# Antibody variants against a YHS domain-containing protein

Target, a YHS domain-containing protein from Verrucomicrobiota: MKRNTFFRGLAASIASLILASCAATAPGVKPYPSDKCIVTGNKLGSMGPPVTKVYQGQEVKFCCQPCANKFDANPEKYLSKLN

Starting antibody Fv, numbered sequentially along each chain: VH: EVQLVQSGAEVKKPGSSVKVSCKASGGTFKDYIFSWVRQAPGQGLEWMGGIYPIVDLTNYAQKFQGRVTITADESTSTAYMELSSLRSEDTAVYYCARLYVGPDDDKSPYVSWGQGTLVTVSS VL: NFMLTQPHSVSESPGKTVTISCTRSSGSIGSNYVYWYQQRPGSAPTTVIYRASNRPSGVPDRFSGSIDSSSNSASLTISGLKTEDEADYYCQSSDLNRFISVFGGGTKLTVL

Computed backbone of the complex, before any changes:
């Protein structure tokens, strides 16, 4: 009899919270220390908005998505440039 | 300033191939993306494909897949476009263009164009 | 892939202002830089606007570029029109995820 009284409000709240958590916080994430693409060494912003990702707690930035794809194929090759 | 100098005009028969060269002077070759753009008589600009040598990336417009090959030779600072199985509809001016994407803040971050190469395909 | 749509032609009198639109069919116009090229008859194109709103050295400040996210379009505005501005104008942008470049169909500007 009371099955019609339950509302779906929780699903919208959960989705909003998840998106806010992914976008709003980076605790323990080490910032990217350069204005250059980690793959090419080209200036960030040269091809439009930089692509940003986090790999093993380290923020990394790329001049374009193809550079991010190159990084994904061999991350350790490029991470050595940060030291 | 920076110049792109293309190879001379060509007259080709249907079914043959053409290879157009684009020699860049000035700048560091790896700091550029190269594109090939054609223009048939009275028509607009049509992107054929491009190459980003520093990451070994090449792609083509779907219309030209299987007929076009774009390559680059850093040692001679030259980009190439080869179009095979030529037809009369391929009669056009073929332009190379390059975009500066490198790290130098003093370089102009806009597209520079070659002078164009007329390719005439006549039976 | 996306398309860039421009008007086929525009015309205006010397001294007036003209705006040429460039509307992107899918995805955001702001996802990638927009470039504008001028082409006079018999000549190679030359860049008049790069990165949406910047002018190369030697391009008069009466040329300006802008982006409108609500209409998903870029615009080239030429104020103080001169007869020498009579040319074809092309917008261009890219889909960098696929490494594809796209040109608008071009706009013939007539200065009456």
């Amino acid at each position: 009899m009371k099955r019609n009284t339950f509302f779906r409000g929780l699903a919208a709240s959960i989705a909003s919270l998840i998106l806010a958590s992914c976008a709003a916080t980076a605790p323990g994430v080490k910032p990217y220390p350069s204005d250059k693409c980690i793959v090419t060494g080209n200036k960030l912003g040269s091809m439009g908005p930089p692509v940003t990702k986090v790999y093993q707690g380290q923020e990394v930035k790329f001049c374009c998505q193809p550079c991010a794809n190159k990084f994904d194929a061999n991350p350790e090759k490029y991470l050595s440039k940060l030291n | 300033e920076v110049q792109l100098v293309q190879s001379g005009a060509e007259v080709k028969k249907p079914g043959s191939s053409v290879k157009v060269s684009c020699k860049a002077s000035g700048g560091t070759f790896k700091d550029y993306i190269f594109s090939w753009v054609r223009q048939a008589p009275g028509q607009g600009l049509e992107w054929m494909g491009g190459i980003y040598p520093i990451v070994d990336l090449t792609n083509y417009a779907q219309k030209f897949q299987g007929r076009v090959t774009i390559t680059a030779d850093e040692s001679t600072s030259t980009a190439y476009m080869e179009l095979s199985s030529l037809r009369s509809e391929d009669t056009a001016v073929y332009y190379c263009a390059r975009l500066y994407v490198g790290p130098d803040d003093d370089k102009s971050p806009y597209v520079s164009w070659g002078q164009g190469t007329l390719v005439t395909v006549s039976s | 892939n996306f398309m860039l749509t421009q008007p086929h032609s525009v015309s205006e009198s010397p001294g007036k202002t003209v705006t040429i639109s460039c509307t992107r069919s899918s995805g955001s116009i702001g996802s990638n830089y927009v470039y504008w090229y001028q082409q006079r008859p018999g000549s190679a194109p030359t860049t008049v606007i790069y990165r949406a709103s910047n002018r190369p050295s030697g391009v008069p400040d009466r040329f300006s570029g802008s982006i409108d996210s609500s209409s998903n379009s870029a615009s080239l505005t030429i104020s103080g029109l001169k007869t020498e501005d009579e040319a074809d104008y092309y917008c261009q942008s890219s889909d960098l995820n696929r490494f594809i470049s796209v040109f608008g169909g071009g706009t013939k500007l007539t200065v009456l």

All structures and binding outcomes here are computed, not measured.

## Light-chain Y33E

What does glutamate do in place of this tyrosine?

It is predicted to weaken binding, so the start remains the baseline. Light-chain Y33, in CDR-L1, hydrogen-bonds to the target's G45 backbone and lies against M47 and G48. The mutant cannot be placed reliably, but a charge may suit that uncharged loop poorly.

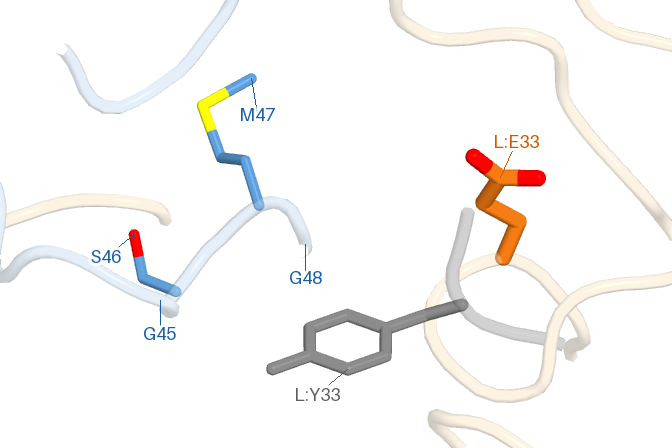
Light-chain Y33E near target G45–G48, with the old side chain gray, the new one orange and target residues blue. Dashes in these pictures mark polar contacts in a single prediction; the discussion ignores those that don't recur across predictions.

## Heavy-chain D105R + light-chain N97G

How does a CDR-H3 charge reversal fare alongside glycine in CDR-L3?

The mutant is expected to be a weaker binder and is dropped. In the baseline, heavy-chain D105 forms a salt bridge with target K43, and light-chain N97 touches target Q65. Arginine could repel the lysine and glycine lacks a side chain, though the new arrangement is uncertain.

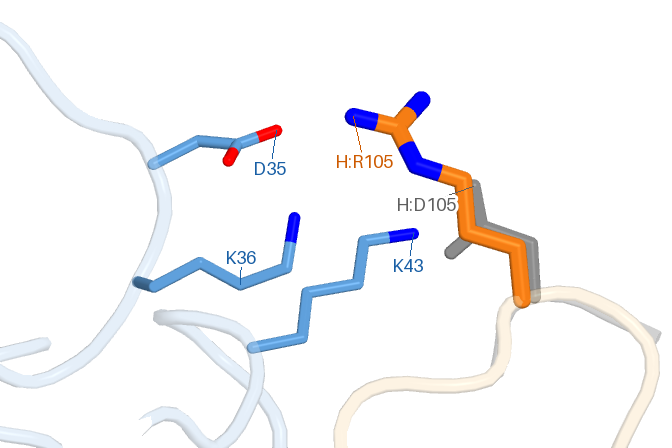
Heavy-chain D105R, overlaid on the baseline pose, near target D35, K36 and K43.

## Light-chain N32M + Y33N

What if two CDR-L1 neighbors change together?

Predicted affinity is about the same, and the baseline stays. Light-chain N33 loses the tyrosine's contacts, while M32 reaches target S46, M47 and G48, perhaps compensating. The binder also shifts, trading several heavy-chain contacts for others, including a salt bridge from its D56 to target K70.

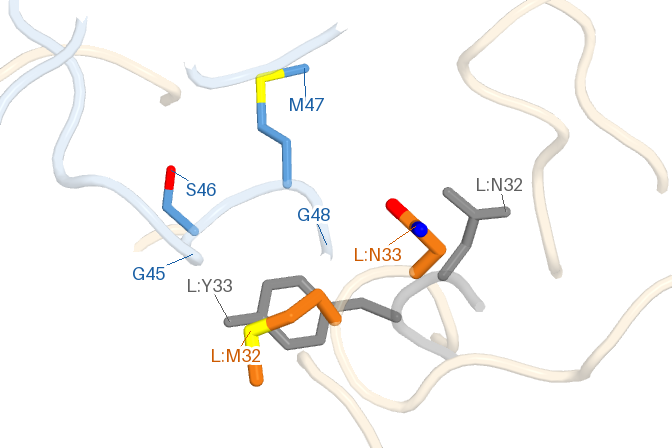
Light-chain N32M + Y33N near target G45–G48, with the old binder overlaid on the new pose.

## Heavy-chain V101N + P103Y + light-chain L96I

What comes of these swaps in CDR-H3 and CDR-L3?

They are predicted to destabilize the complex greatly and are discarded. The baseline's heavy-chain V101 and light-chain L96 touch target M47, and heavy-chain P103 meets target K36. Polar asparagine may suit M47 poorly, and losing proline may loosen the loop, but no dependable structure settles the cause.

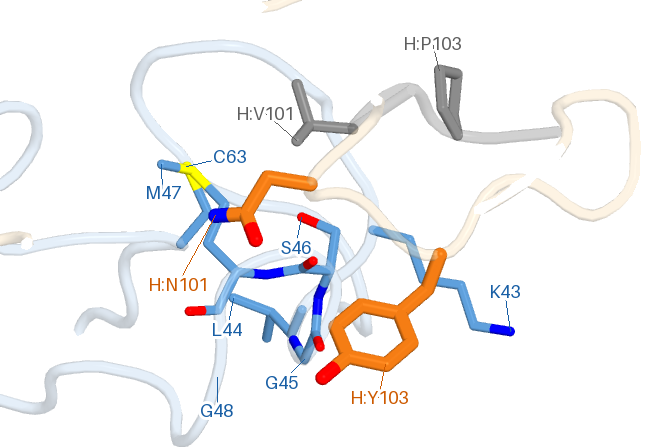
Heavy-chain V101N + P103Y, overlaid on the baseline pose, near target K43–G48 and C63.

## Heavy-chain V55L

Does one more carbon in CDR-H2 matter?

Yes, the swap is predicted to strengthen binding, and this mutant becomes the baseline. Valine touches target K70 and makes a backbone hydrogen bond with it. Leucine rests against target T40, P66 and C67, suggesting that its longer reach fits this largely nonpolar patch.

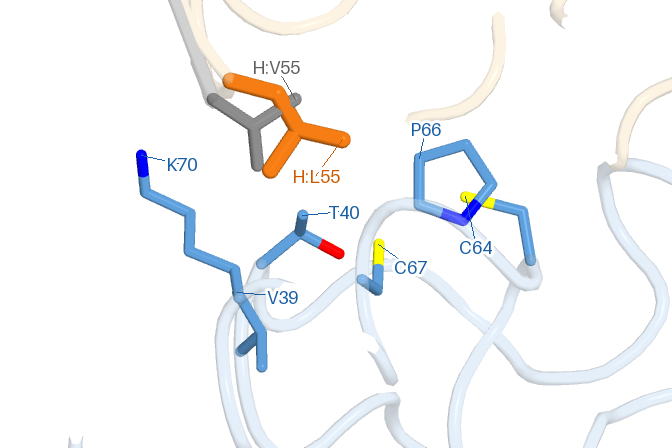
Heavy-chain V55L near target T40, P66, C67 and K70.

## Heavy-chain I54S + light-chain G30T + Y33S

How do three small hydroxyl-bearing side chains fare?

They are expected to reduce affinity and are not kept. None holds a steady contact, so heavy-chain position 54 loses target T40 and light-chain position 33 loses target G45, M47 and G48. The binder shifts too, possibly for want of that packing.

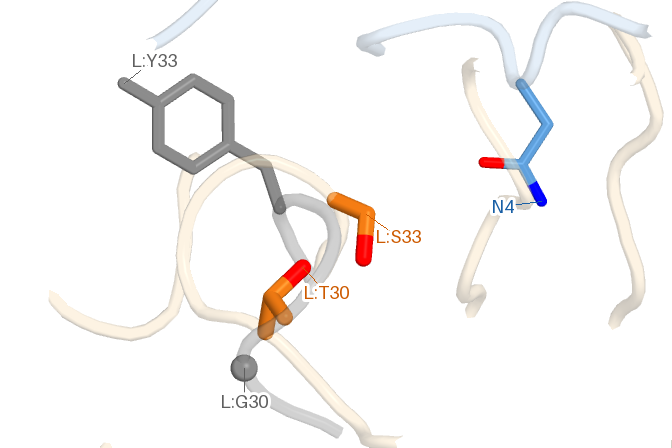
Light-chain G30T + Y33S with target N4, the old binder overlaid on the new pose.

## Light-chain G30L + Y33S

What if leucine accompanies the serine in CDR-L1?

Weaker binding is predicted, leaving the baseline unchanged. Light-chain G30 only grazes target P49, and neither new residue makes a lasting contact. Leucine here apparently cannot cover for the missing ring.

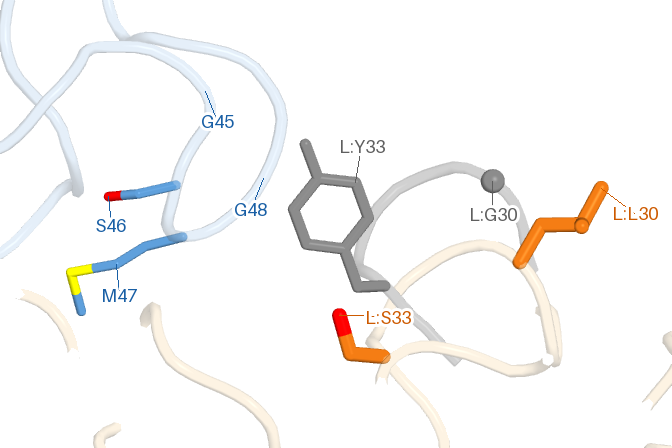
Light-chain G30L + Y33S near target G45–G48.

## Heavy-chain L55Y + V101S + D105Y

What do two tyrosines and a serine do?

This mutant is expected to be a much weaker binder and is set aside. Its pose is uncertain, but the swaps remove the charge that pairs with target K43, shrink a side chain touching target M47 and may crowd the target patch around P66.

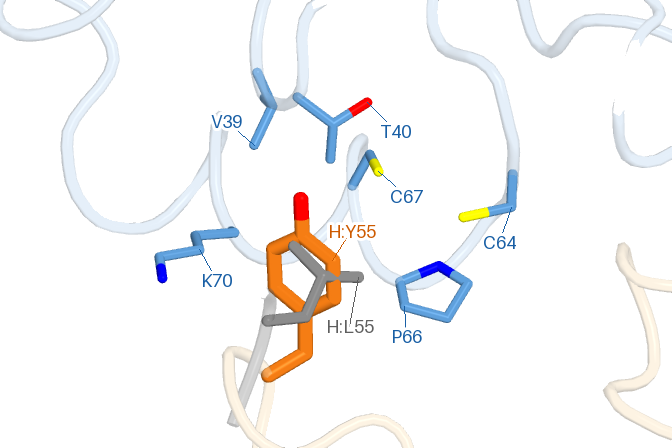
Heavy-chain L55Y near target T40, P66, C67 and K70.

## Light-chain S31V + Y33L

Do aliphatic side chains suit these CDR-L1 positions?

The pair is predicted to weaken binding, so the baseline holds. Light-chain S31 merely brushes target P49, and neither replacement engages the target steadily. Hydrophobicity alone seems no substitute for tyrosine's reach and hydrogen bond.

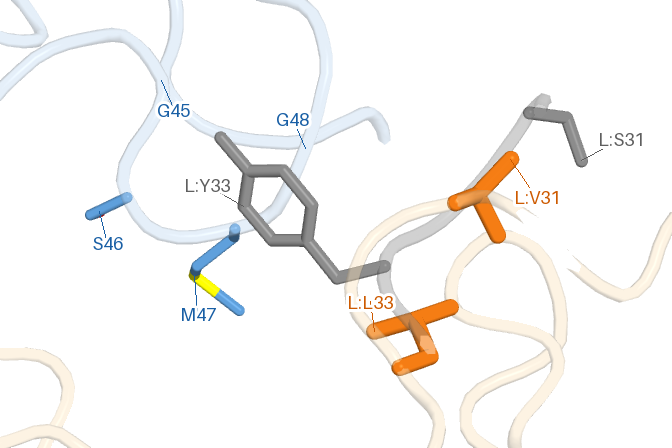
Light-chain S31V + Y33L near target G45–G48.

## Light-chain Y33S

What does this serine do alone?

It is expected to reduce affinity and is left behind. The tyrosine's contacts vanish, as does the packing of heavy-chain I33 on target M47, heavy-chain P103 on target K36 and light-chain R51 on target S46. The ring may therefore help seat other loops.

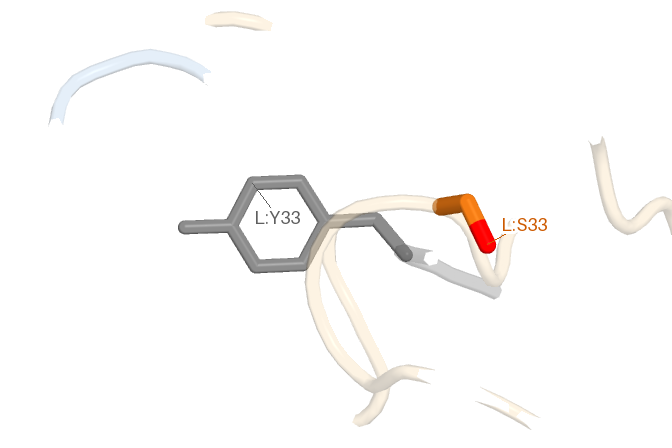
Light-chain Y33S, the old binder overlaid on the new pose, with no target residue close enough to draw.

## Heavy-chain Y52T + light-chain L96F

What if CDR-H2 loses a ring and CDR-L3 gains one?

The pair is predicted to stabilize the complex and joins the baseline. Threonine gives up tyrosine's hydrogen bond to target N42 and contact with M47, while phenylalanine keeps leucine's contact with M47. Heavy-chain V101 gains packing on target N42 and S46, and exchanges its backbone hydrogen bond to N42 for one to K43. Aromatic rings often pair well with methionine, but neither swap can be credited alone.

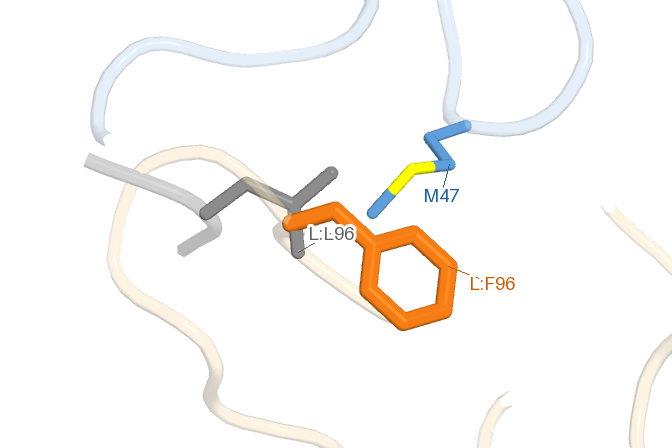
Light-chain L96F beside target M47.

## Heavy-chain T52M + I54N + light-chain F96Y

What happens when both positions change again, along with a CDR-H2 isoleucine?

The swaps are expected to enhance affinity, giving a new baseline. Heavy-chain M52 reaches target M47, which threonine does not, and light-chain Y96 keeps a ring there. Heavy-chain N54 retains isoleucine's contact with target T40 and adds a hydrogen bond to its backbone. Both the added packing and that bond plausibly contribute.

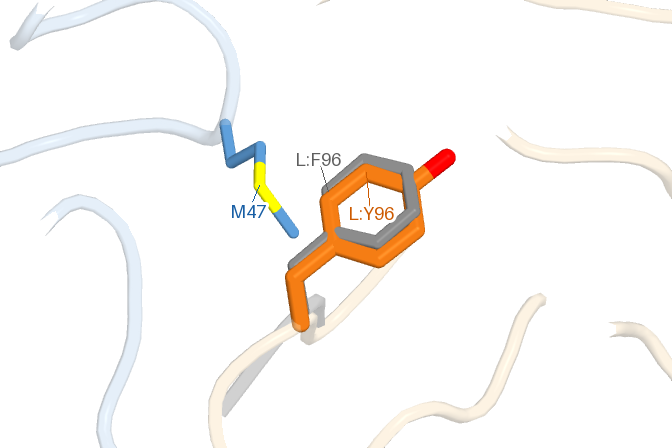
Light-chain F96Y beside target M47.

## Heavy-chain L55R + P103Q

How do polar residues fare at these two packing positions?

They are predicted to weaken binding sharply and are rejected. No reliable pose emerges. Arginine would bring positive charge to leucine's largely nonpolar site near target K70, while glutamine replaces the rigid proline against target K36, and either could be costly.

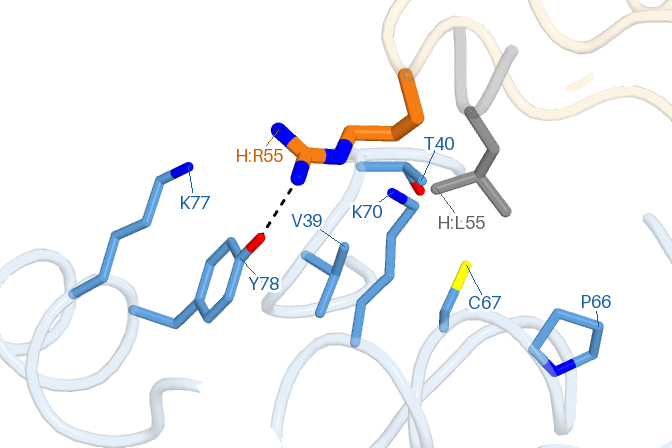
Heavy-chain L55R near target T40, P66, C67, K70, K77 and Y78.

## Heavy-chain L57V + P103M

What if both swaps stay nonpolar?

A weaker binder is expected, and the baseline stands. Valine only skims target P66, where leucine packs. Methionine keeps proline's contact with target K36 and adds K43, but heavy-chain V101 loses its backbone hydrogen bond to target S46. The losses apparently outweigh the gains.

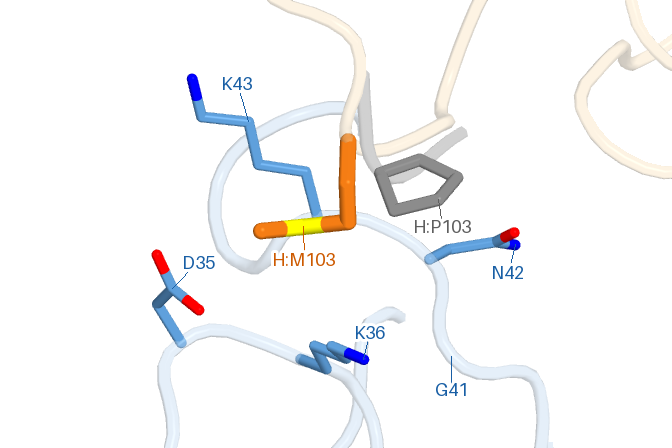
Heavy-chain P103M near target D35, K36 and G41–K43.

## Heavy-chain I33V + L55D + light-chain Y96L

What follows from two smaller side chains and an aspartate?

A large reduction in affinity is predicted, so the swaps are not adopted. The baseline's heavy-chain I33, in CDR-H1, and light-chain Y96 both touch target M47. Trimming them may loosen that fit, and aspartate may be costly to bury near target P66, though the mutant's placement is unresolved.

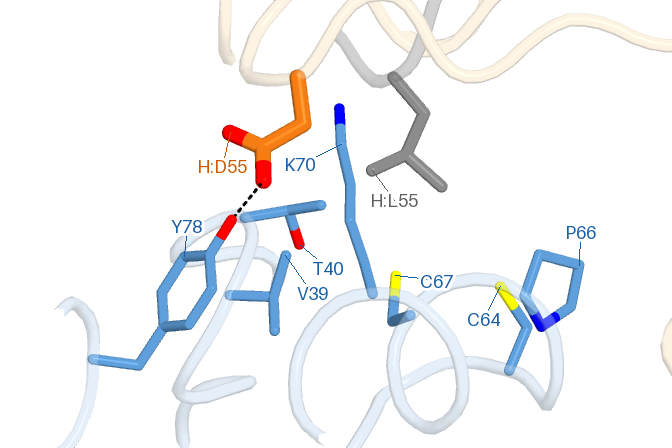
Heavy-chain L55D near target T40, P66, C67 and K70.

## The resulting design

The best design overall carries heavy-chain Y52M + I54N + V55L + light-chain L96Y. It is expected to be a much stronger binder than the start, and its interface is modelled with confidence.

Its sequence: VH: EVQLVQSGAEVKKPGSSVKVSCKASGGTFKDYIFSWVRQAPGQGLEWMGGIMPNLDLTNYAQKFQGRVTITADESTSTAYMELSSLRSEDTAVYYCARLYVGPDDDKSPYVSWGQGTLVTVSS VL: NFMLTQPHSVSESPGKTVTISCTRSSGSIGSNYVYWYQQRPGSAPTTVIYRASNRPSGVPDRFSGSIDSSSNSASLTISGLKTEDEADYYCQSSDYNRFISVFGGGTKLTVL

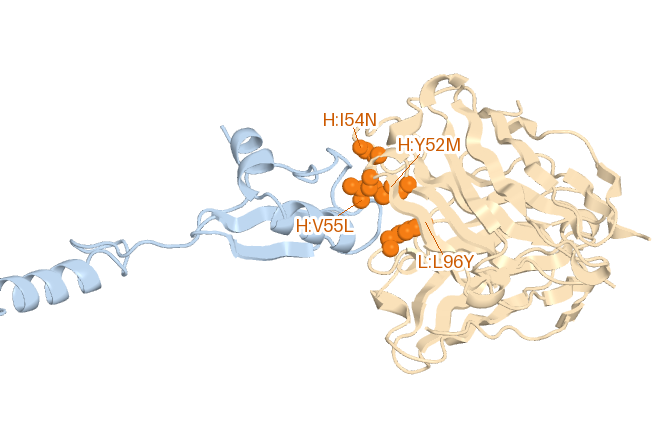
The final complex, with the target pale blue, the binder pale orange and side chains that differ from the start as orange spheres.

What does this target want from a binder?

The predictions favor surrounding target M47 with nonpolar and aromatic side chains, here heavy-chain I33 and M52 and light-chain Y96. They also favor leucines at heavy-chain 55 and 57 against the target patch around P66.

The favored polar contacts largely address the target's backbone: light-chain Y33 bonds to G45, light-chain N97 to Q65, heavy-chain N54 to T40 and the backbone of heavy-chain V101 to K43. Heavy-chain D105 supplies an acid for target K43, and heavy-chain P103 rests against target K36.

The predictions argue against replacing light-chain Y33, a loss tolerated only when asparagine comes with a neighboring methionine. Charge or a bulky ring at heavy-chain 55, polar residues at 101, and replacing P103 or D105 also look unfavorable, although that evidence comes only from combined swaps.